Fitting a minibinder to turtle CD94

How does a small helical protein hold a surface that is both oily and charged? This site on the natural killer cell antigen CD94, from Cryptodira, sets aromatic and aliphatic side chains among acidic and polar ones. Covering the first kind can cost the second its water.

The target: CPENWFPHGEKCYHFSTETRSWLESQKACCSSGSRLLLIENKEELVEQDFISPLAHSHWIGLSRDRTDKPWMWGNGTAFSTDHSLTGLQKGYMDGDCAFIIGGDLTSGPCNDAKRYICEQLVL

The starting binder, 63 residues long: DDERFMRSFRRKLRFILNFIRFQIEQGVDYEEVMRSAKKSLEKVIRRYRRYRRERRRRRRGHQ

Folding the sequences together gives this model.
């Protein structure tokens, strides 16, 4: 993994210390050859369950186009209670971009400045 | 199987320690960093304790 990226499984993770809007966070991850954190399956959710508690108000790669649209991960996969964050607290979903605080998934206005988590595959 | 589990356990501990070091070096509030790290460590330790209990159960089941 690059300097200040931390390996787990097949991925490297970076916790930003600067804050950005959700869109600017996504761009920042992309400029590093990465993407905002995705949880692709239930096995990954279980193996990564120690990572989310490290987040303190960090954007992840889950968003929706509008309040009445489904939540979508950055890879185009729809959010699902069966294979996604059912083990995390599901709070009131206000705003169209998702972030993790204290291990809990919640949402907020996409223009809020928050820290963010990037992920990339191990080279 | 025990080696695979212990490798994963050690990697998670290393991940958490490196996270702590980086955040503190970058000036993140110490209390926040340690609070987050404690929550993460608790999950790792709970899994280790669960693994130990299951290992003992499997050994007794073969006896």
């Amino acid at each position: 993994c690059p300097e200040n990226w931390f390996p787990h499984g097949e991925k490297c993770y970076h916790f930003s210390t600067e804050t950005r809007s959700w869109l600017e966070s996504q761009k920042a991850c992309c400029s590093s050859g990465s993407r905002l954190l995705l949880i692709e399956n239930k096995e990954e959710l279980v193996e990564q369950d120690f990572i989310s508690p490290l987040a303190h108000s960090h954007w992840i790669g889950l968003s929706r186009d509008r309040t009445d649209k489904p939540w979508m991960w950055g890879n185009g996969t729809a959010f699902s209670t069966d294979h996604s964050l059912t083990g995390l607290q599901k709070g009131y979903m206000d705003g169209d971009c998702a972030f993790i605080i204290g291990g809990d998934l919640t949402s907020g206005p996409c223009n809020d400045a928050k820290r963010y988590i990037c992920e990339q595959l191990v080279l | 199987d025990d080696e695979r589990f212990m490798r994963s356990f050690r990697r998670k501990l290393r991940f958490i320690l490196n996270f702590i070091r980086f955040q503190i070096e970058q000036g993140v509030d110490y209390e926040e960093v340690m609070r987050s790290a404690k929550k993460s460590l608790e999950k790792v330790i709970r899994r280790y304790r669960r693994y130990r209990r299951e290992r003992r159960r499997r050994r007794r089941g073969h006896q």

Every structure and binding effect here is computed, not measured. Each step mutates the binder's best version so far, the parent sequence.

1. Would K12E, F22H and R47Y beat the parent sequence? Binder Lys12 rests on target His8 and Phe50, Phe22 on target Asn4, Phe6, His14 and Thr17, and Arg47 contacts target Val46 and Asp49. Probably not; predicted binding falls far short, with no reliable pose. Removing two positive charges near acidic target residues may be responsible.

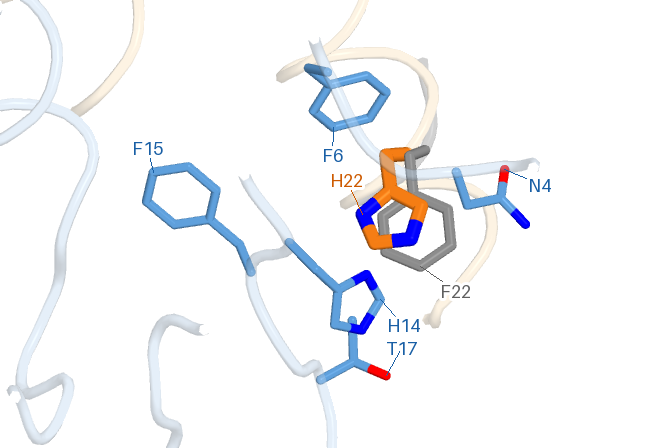
F22H laid onto the parent's pose near target Asn4, Phe6 and Thr17, with the old side chain gray, the new orange and target residues blue. These views use one predicted model apiece and draw its polar contacts as dashes; the discussion ignores those that don't recur across predictions.

2. Are N18L and F22L worth making, where binder Asn18 and Phe22 share target Phe6? Not for binding; no change is expected. Both leucines touch that ring, as binder Phe19 now does, while Leu22 gives up target His14 and Thr17. Position 22 apparently need not be aromatic.

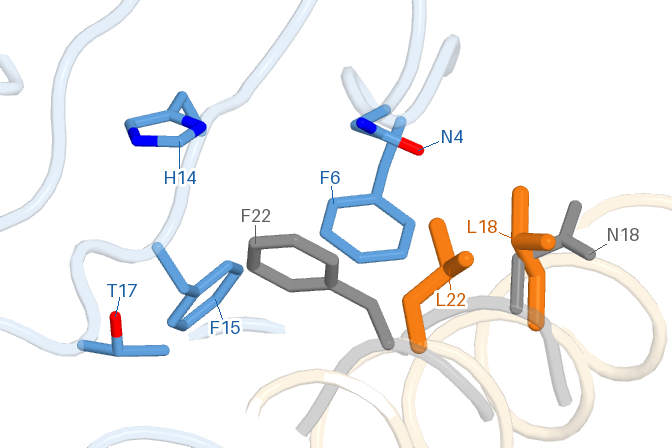
F22L and N18L beside target Asn4, Phe6 and Thr17.

3. Binder Gln26 lies against target Thr17, and Ser36 against target Leu54. Are Q26E and S36A tolerated? Yes, and predicted affinity even improves, so both are kept. The partners stay the same. Alanine may suit a leucine neighbor and a helix better than serine does, but neither mutation is tested alone.

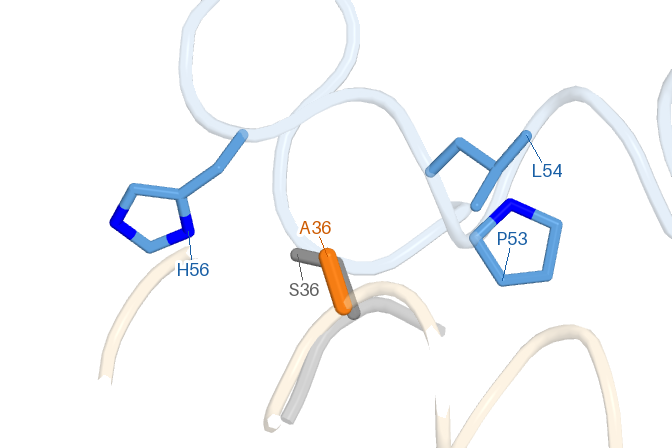
S36A beside target Pro53, Leu54 and His56.

4. Would a variant with N18R, Q23M and Q63N come out ahead? Binder Asn18 touches target Phe6, Gln23 hydrogen-bonds to target Phe15's backbone, and Gln63 has no steady partner. Probably not; the two are predicted to be even. Arg18 keeps the ring and Met23 moves to target Thr17, so added packing may offset the lost bond.

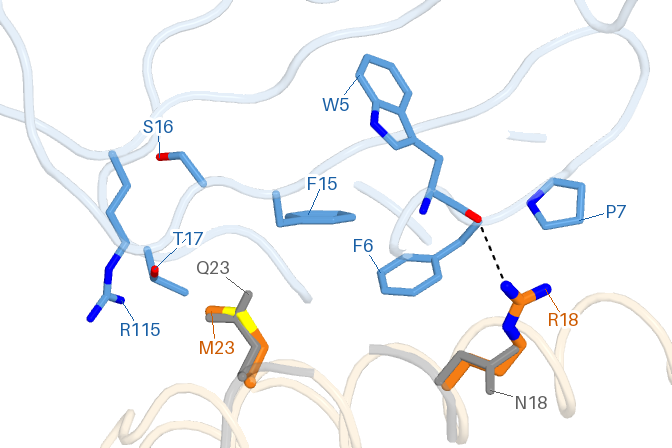
Q23M and N18R near target Phe6, Phe15 and Thr17.

5. Is it worth trying F22V and K43V, when binder Phe22 spans target Asn4, Phe6, His14 and Thr17, and Lys43 meets target Asp49 and Pro53? Probably, yes. A gain is predicted, and both carry forward. Val22 retains target Asn4 and Phe6, Val43 touches target Asp49 and Phe50, and binder Phe19 reaches target Phe6. Compact side chains may let the helices sit more snugly.

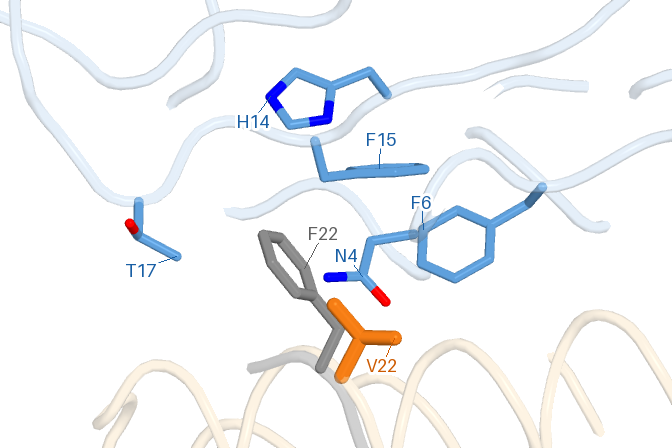
F22V near target Asn4, Phe6 and Thr17.

6. Can affinity survive E26I and S40D? Binder Glu26 touches target Thr17, while Ser40 hydrogen-bonds to target Phe50's backbone and lies against target Leu54. No, a large loss is predicted, and no dependable pose emerges. Aspartate plausibly replaces a hydrogen-bond donor with a charge in a greasy spot, though Ile26 may contribute.

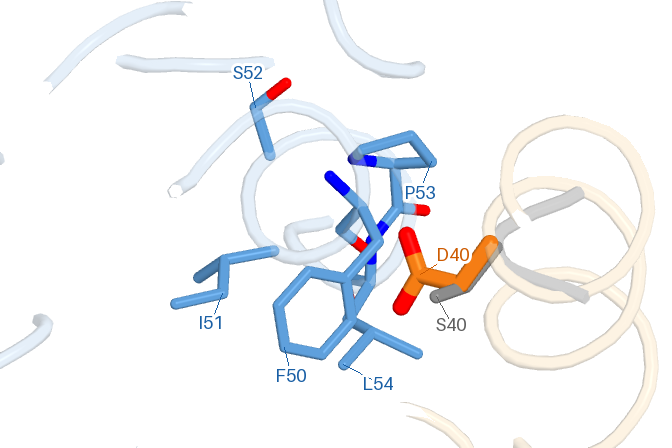
S40D laid onto the parent's pose near target Phe50 and Leu54.

7. Binder Arg21 only grazes target Asn4, and Gln23 grazes target Phe15, Thr17 and Arg115. Would R21I and Q23M outdo the parent sequence? Probably not; the prediction is a tie. Ile21 finds no steady partner, and Met23 settles against target Phe6 and Phe15. The contacts leave the lack of gain unexplained.

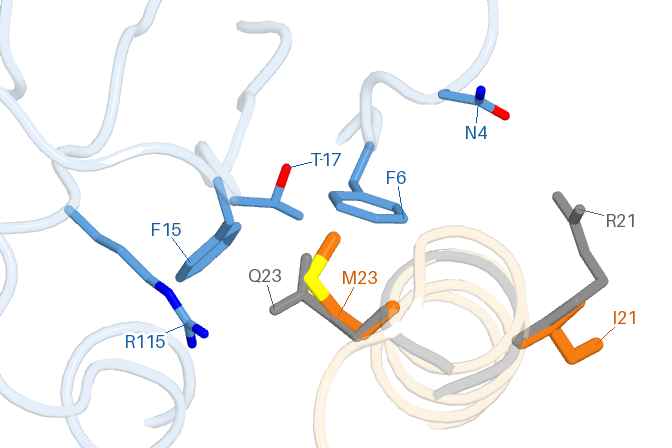
Q23M and R21I near target Asn4, Phe6 and Phe15.

8. Is there anything to gain from K12A and E26N, with binder Lys12 on target His8 and Phe50, and Glu26 on target Thr17? Probably not; binding is predicted to fall. Asn26 keeps its partner, but Ala12 no longer reaches target His8. Lost reach or lost charge could each matter.

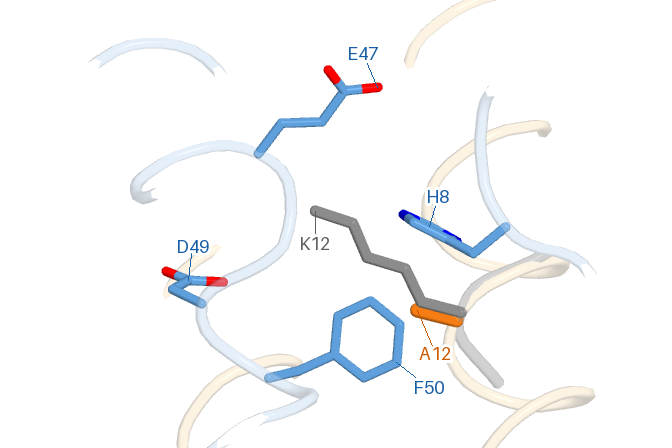
K12A near target His8, Asp49 and Phe50.

9. Does the binder tolerate R11S, N18K and E25R? Its Arg11 and Glu25 lack steady partners, and Asn18 touches target Phe6. Yes, predicted affinity rises, and all three join the parent sequence. Ser11 hydrogen-bonds to target His8, Lys18 to target Trp5's backbone, and Arg25 and Glu26 to target Asn4. Binder Ser8 and Lys12 also engage target Glu47 and Asp49, respectively. These polar links probably outweigh a little lost packing.

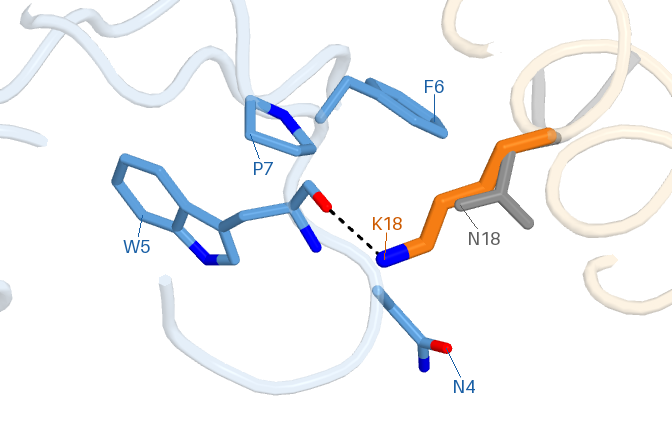
N18K beside target Asn4, Trp5 and Phe6.

10. Would F15Y with E26Q bind better? Binder Phe15 nestles among target Phe6, His8, Tyr13, Phe15, Phe50, Ile51 and Leu54, and Glu26 hydrogen-bonds to target Asn4. Probably not; the prediction is far poorer, without a trustworthy pose. This crowded, largely nonpolar pocket may not accommodate a hydroxyl.

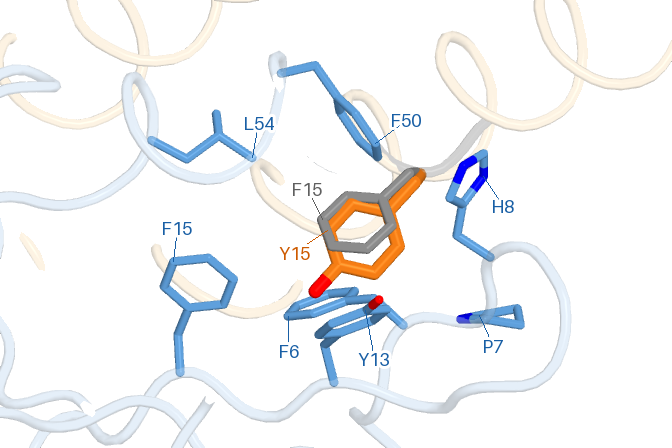
F15Y laid onto the parent's pose among target Phe6, Tyr13 and Phe50.

11. Do K12M, I16V and K18W pay? Binder Lys12 forms a salt bridge with target Asp49, Ile16 touches target Phe50, and Lys18 bonds to target Trp5's backbone. Probably not; weaker binding is expected. Val16 keeps its contact, Met12 still meets target His8 and Phe50, and Trp18 covers target Asn4 and Phe6. Both lysine links vanish, as does binder Glu26's hydrogen bond, and packing apparently cannot compensate.

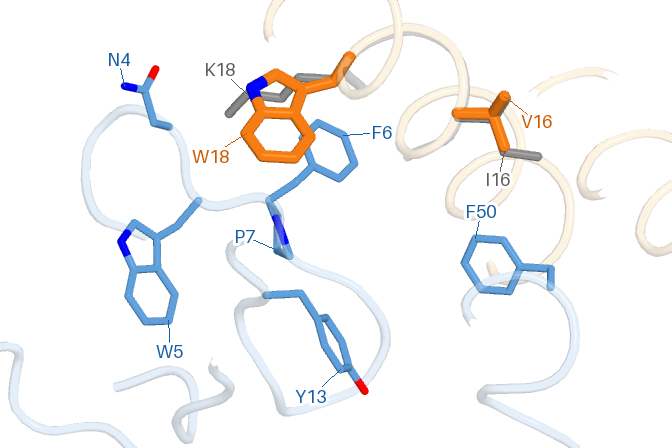
K18W and I16V near target Trp5, Phe6 and Phe50.

12. Is affinity preserved when F15Y comes with V28E? Binder Phe15 fills the aromatic pocket, while Val28 merely brushes target Thr17 and Arg115. No, predicted affinity drops steeply and the pose is uncertain. Two different companions now give the same result, which points toward the tyrosine.

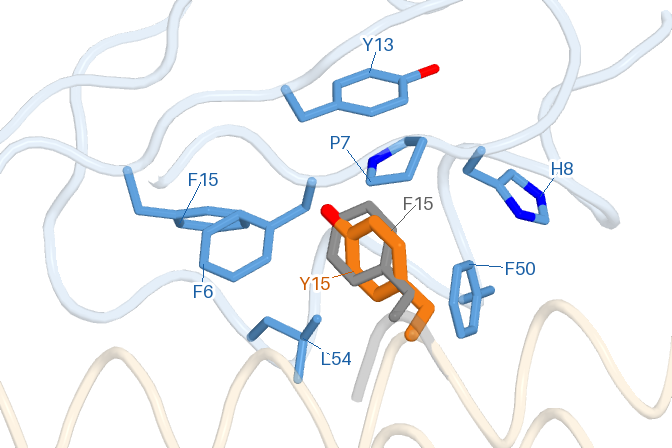
F15Y among target Phe6, Tyr13 and Phe50.

13. Binder Ser8 hydrogen-bonds to target Glu47, and Lys18 to target Trp5's backbone. Would S8R and K18N overtake the parent sequence? Probably not; they are modelled as level. Arg8 forms a salt bridge with target Glu47, but Asn18 loses the backbone bond and binder Lys12 loses its bridge. Gains and losses may cancel.

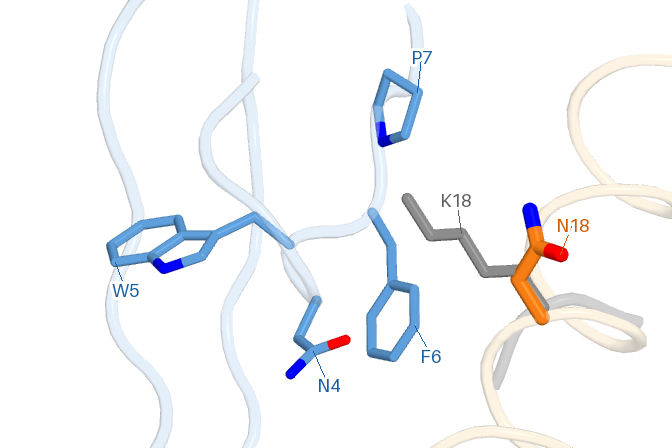
K18N beside target Trp5 and Phe6.

14. Are S8W, F19I and V44I worthwhile? Binder Ser8 bonds to target Glu47, Phe19 touches target Phe6, Phe15 and Leu54, and Val44 touches target Phe50. Probably not; binding is predicted to fall sharply, with no convincing pose. Losing a central ring is a plausible cause, though added bulk at 8 or 44 could also interfere.

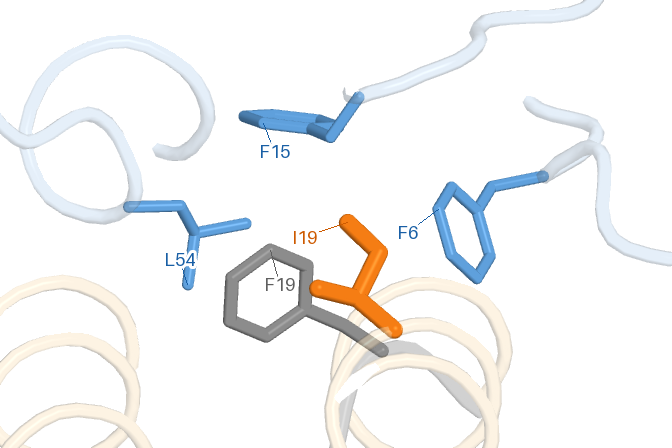
F19I laid onto the parent's pose near target Phe6, Phe15 and Leu54.

15. Can the binder accept I16L and E26D, given that Ile16 touches target Phe50 and Glu26 bonds to target Asn4? Yes, with predicted affinity unchanged. Leu16 shifts to target Leu54, and the shorter Asp26 only skims target Thr17. Neither original contact seems indispensable.

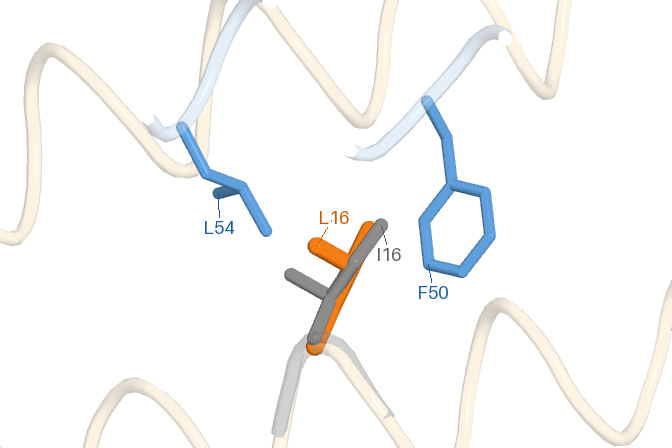
I16L near target Phe50 and Leu54.

16. Would K12R, I16V and R25M bind more strongly? Binder Lys12 pairs with target Asp49, Ile16 touches target Phe50, and Arg25 bonds to target Asn4. Probably not; a draw is predicted. Arg12 keeps the bridge and adds backbone bonds to target Val46 and Glu47, and Val16 keeps its contact. Met25 and binder Ser8 lose their hydrogen bonds, perhaps canceling the benefit.

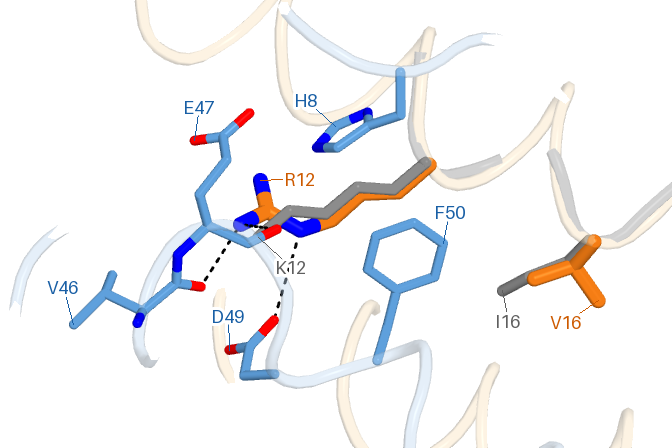
K12R and I16V near target Glu47, Asp49 and Phe50.

17. Binder Phe15 occupies the pocket, and Arg47 pairs with target Asp49. Are F15P and R47K worth a try? Probably not; a severe loss is predicted, and the binder finds no firm placement. Proline likely both empties the pocket and disrupts the first helix, obscuring any effect of Lys47.

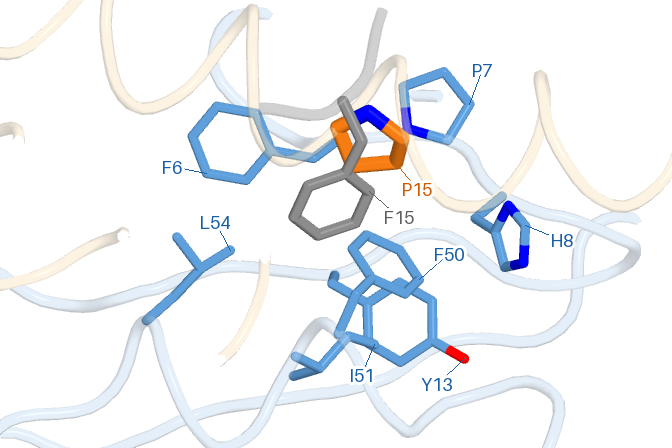
F15P laid onto the parent's pose among target Phe6, Tyr13 and Phe50.

18. Are S11D, S40K and R47K tolerated? Binder Ser11 bonds to target His8, Ser40 to target Phe50's backbone, and Arg47 pairs with target Asp49. No, predicted affinity is far lower, with no credible pose. Either charge at position 40 has now accompanied a collapse, suggesting a cramped, nonpolar setting, although the other mutations remain suspects.

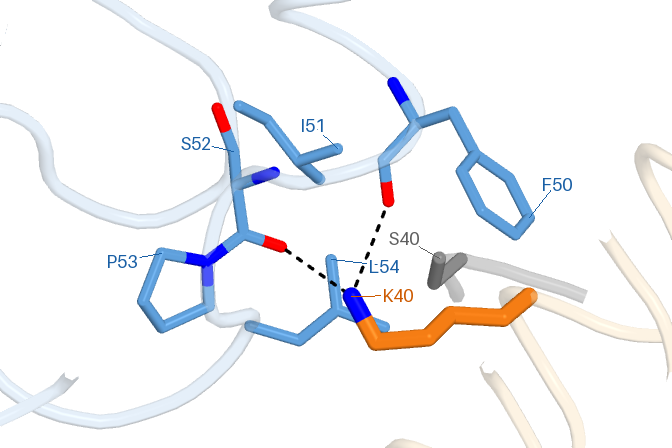
S40K near target Phe50, Pro53 and Leu54.

The best design comes from step 9 and carries R11S, N18K, F22V, E25R, Q26E, S36A and K43V. It has a confidently modelled interface and is predicted to bind far better than the start.

Its sequence: DDERFMRSFRSKLRFILKFIRVQIREGVDYEEVMRAAKKSLEVVIRRYRRYRRERRRRRRGHQ

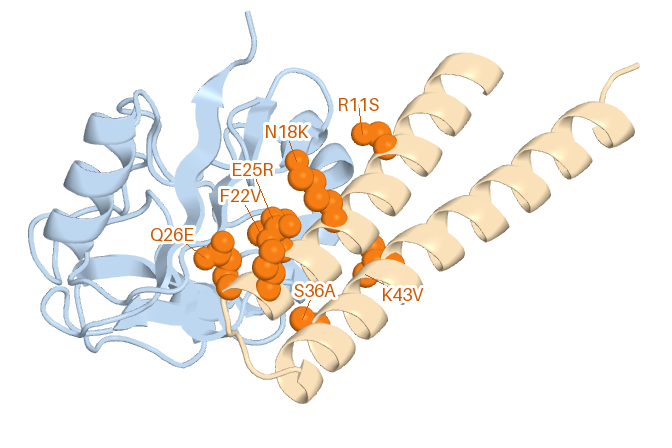
The final complex, with the target pale blue, the binder pale orange and side chains changed from the start as orange spheres.

So what does this target want? The predictions favor phenylalanines at binder positions 15 and 19, against the patch formed by target Phe6, Phe15, Phe50 and Leu54. Around them they favor aliphatic side chains at 16, 22, 36, 43 and 44, and a small hydrogen-bond donor at 40. At the rim they favor long, positive side chains at 12 and 47 facing target Asp49, while binder Glu32 pairs with target Arg115. Hydrogen bonds from binder positions 8, 11, 18, 25 and 26 appear useful, though several can be traded away.

The predictions discourage tyrosine or proline at 15, charge at 40, and removing the positive charge at 12. Every replacement of Phe19 or Arg47 also accompanies a large predicted loss. Because mutations always come in groups, each of these preferences remains an inference.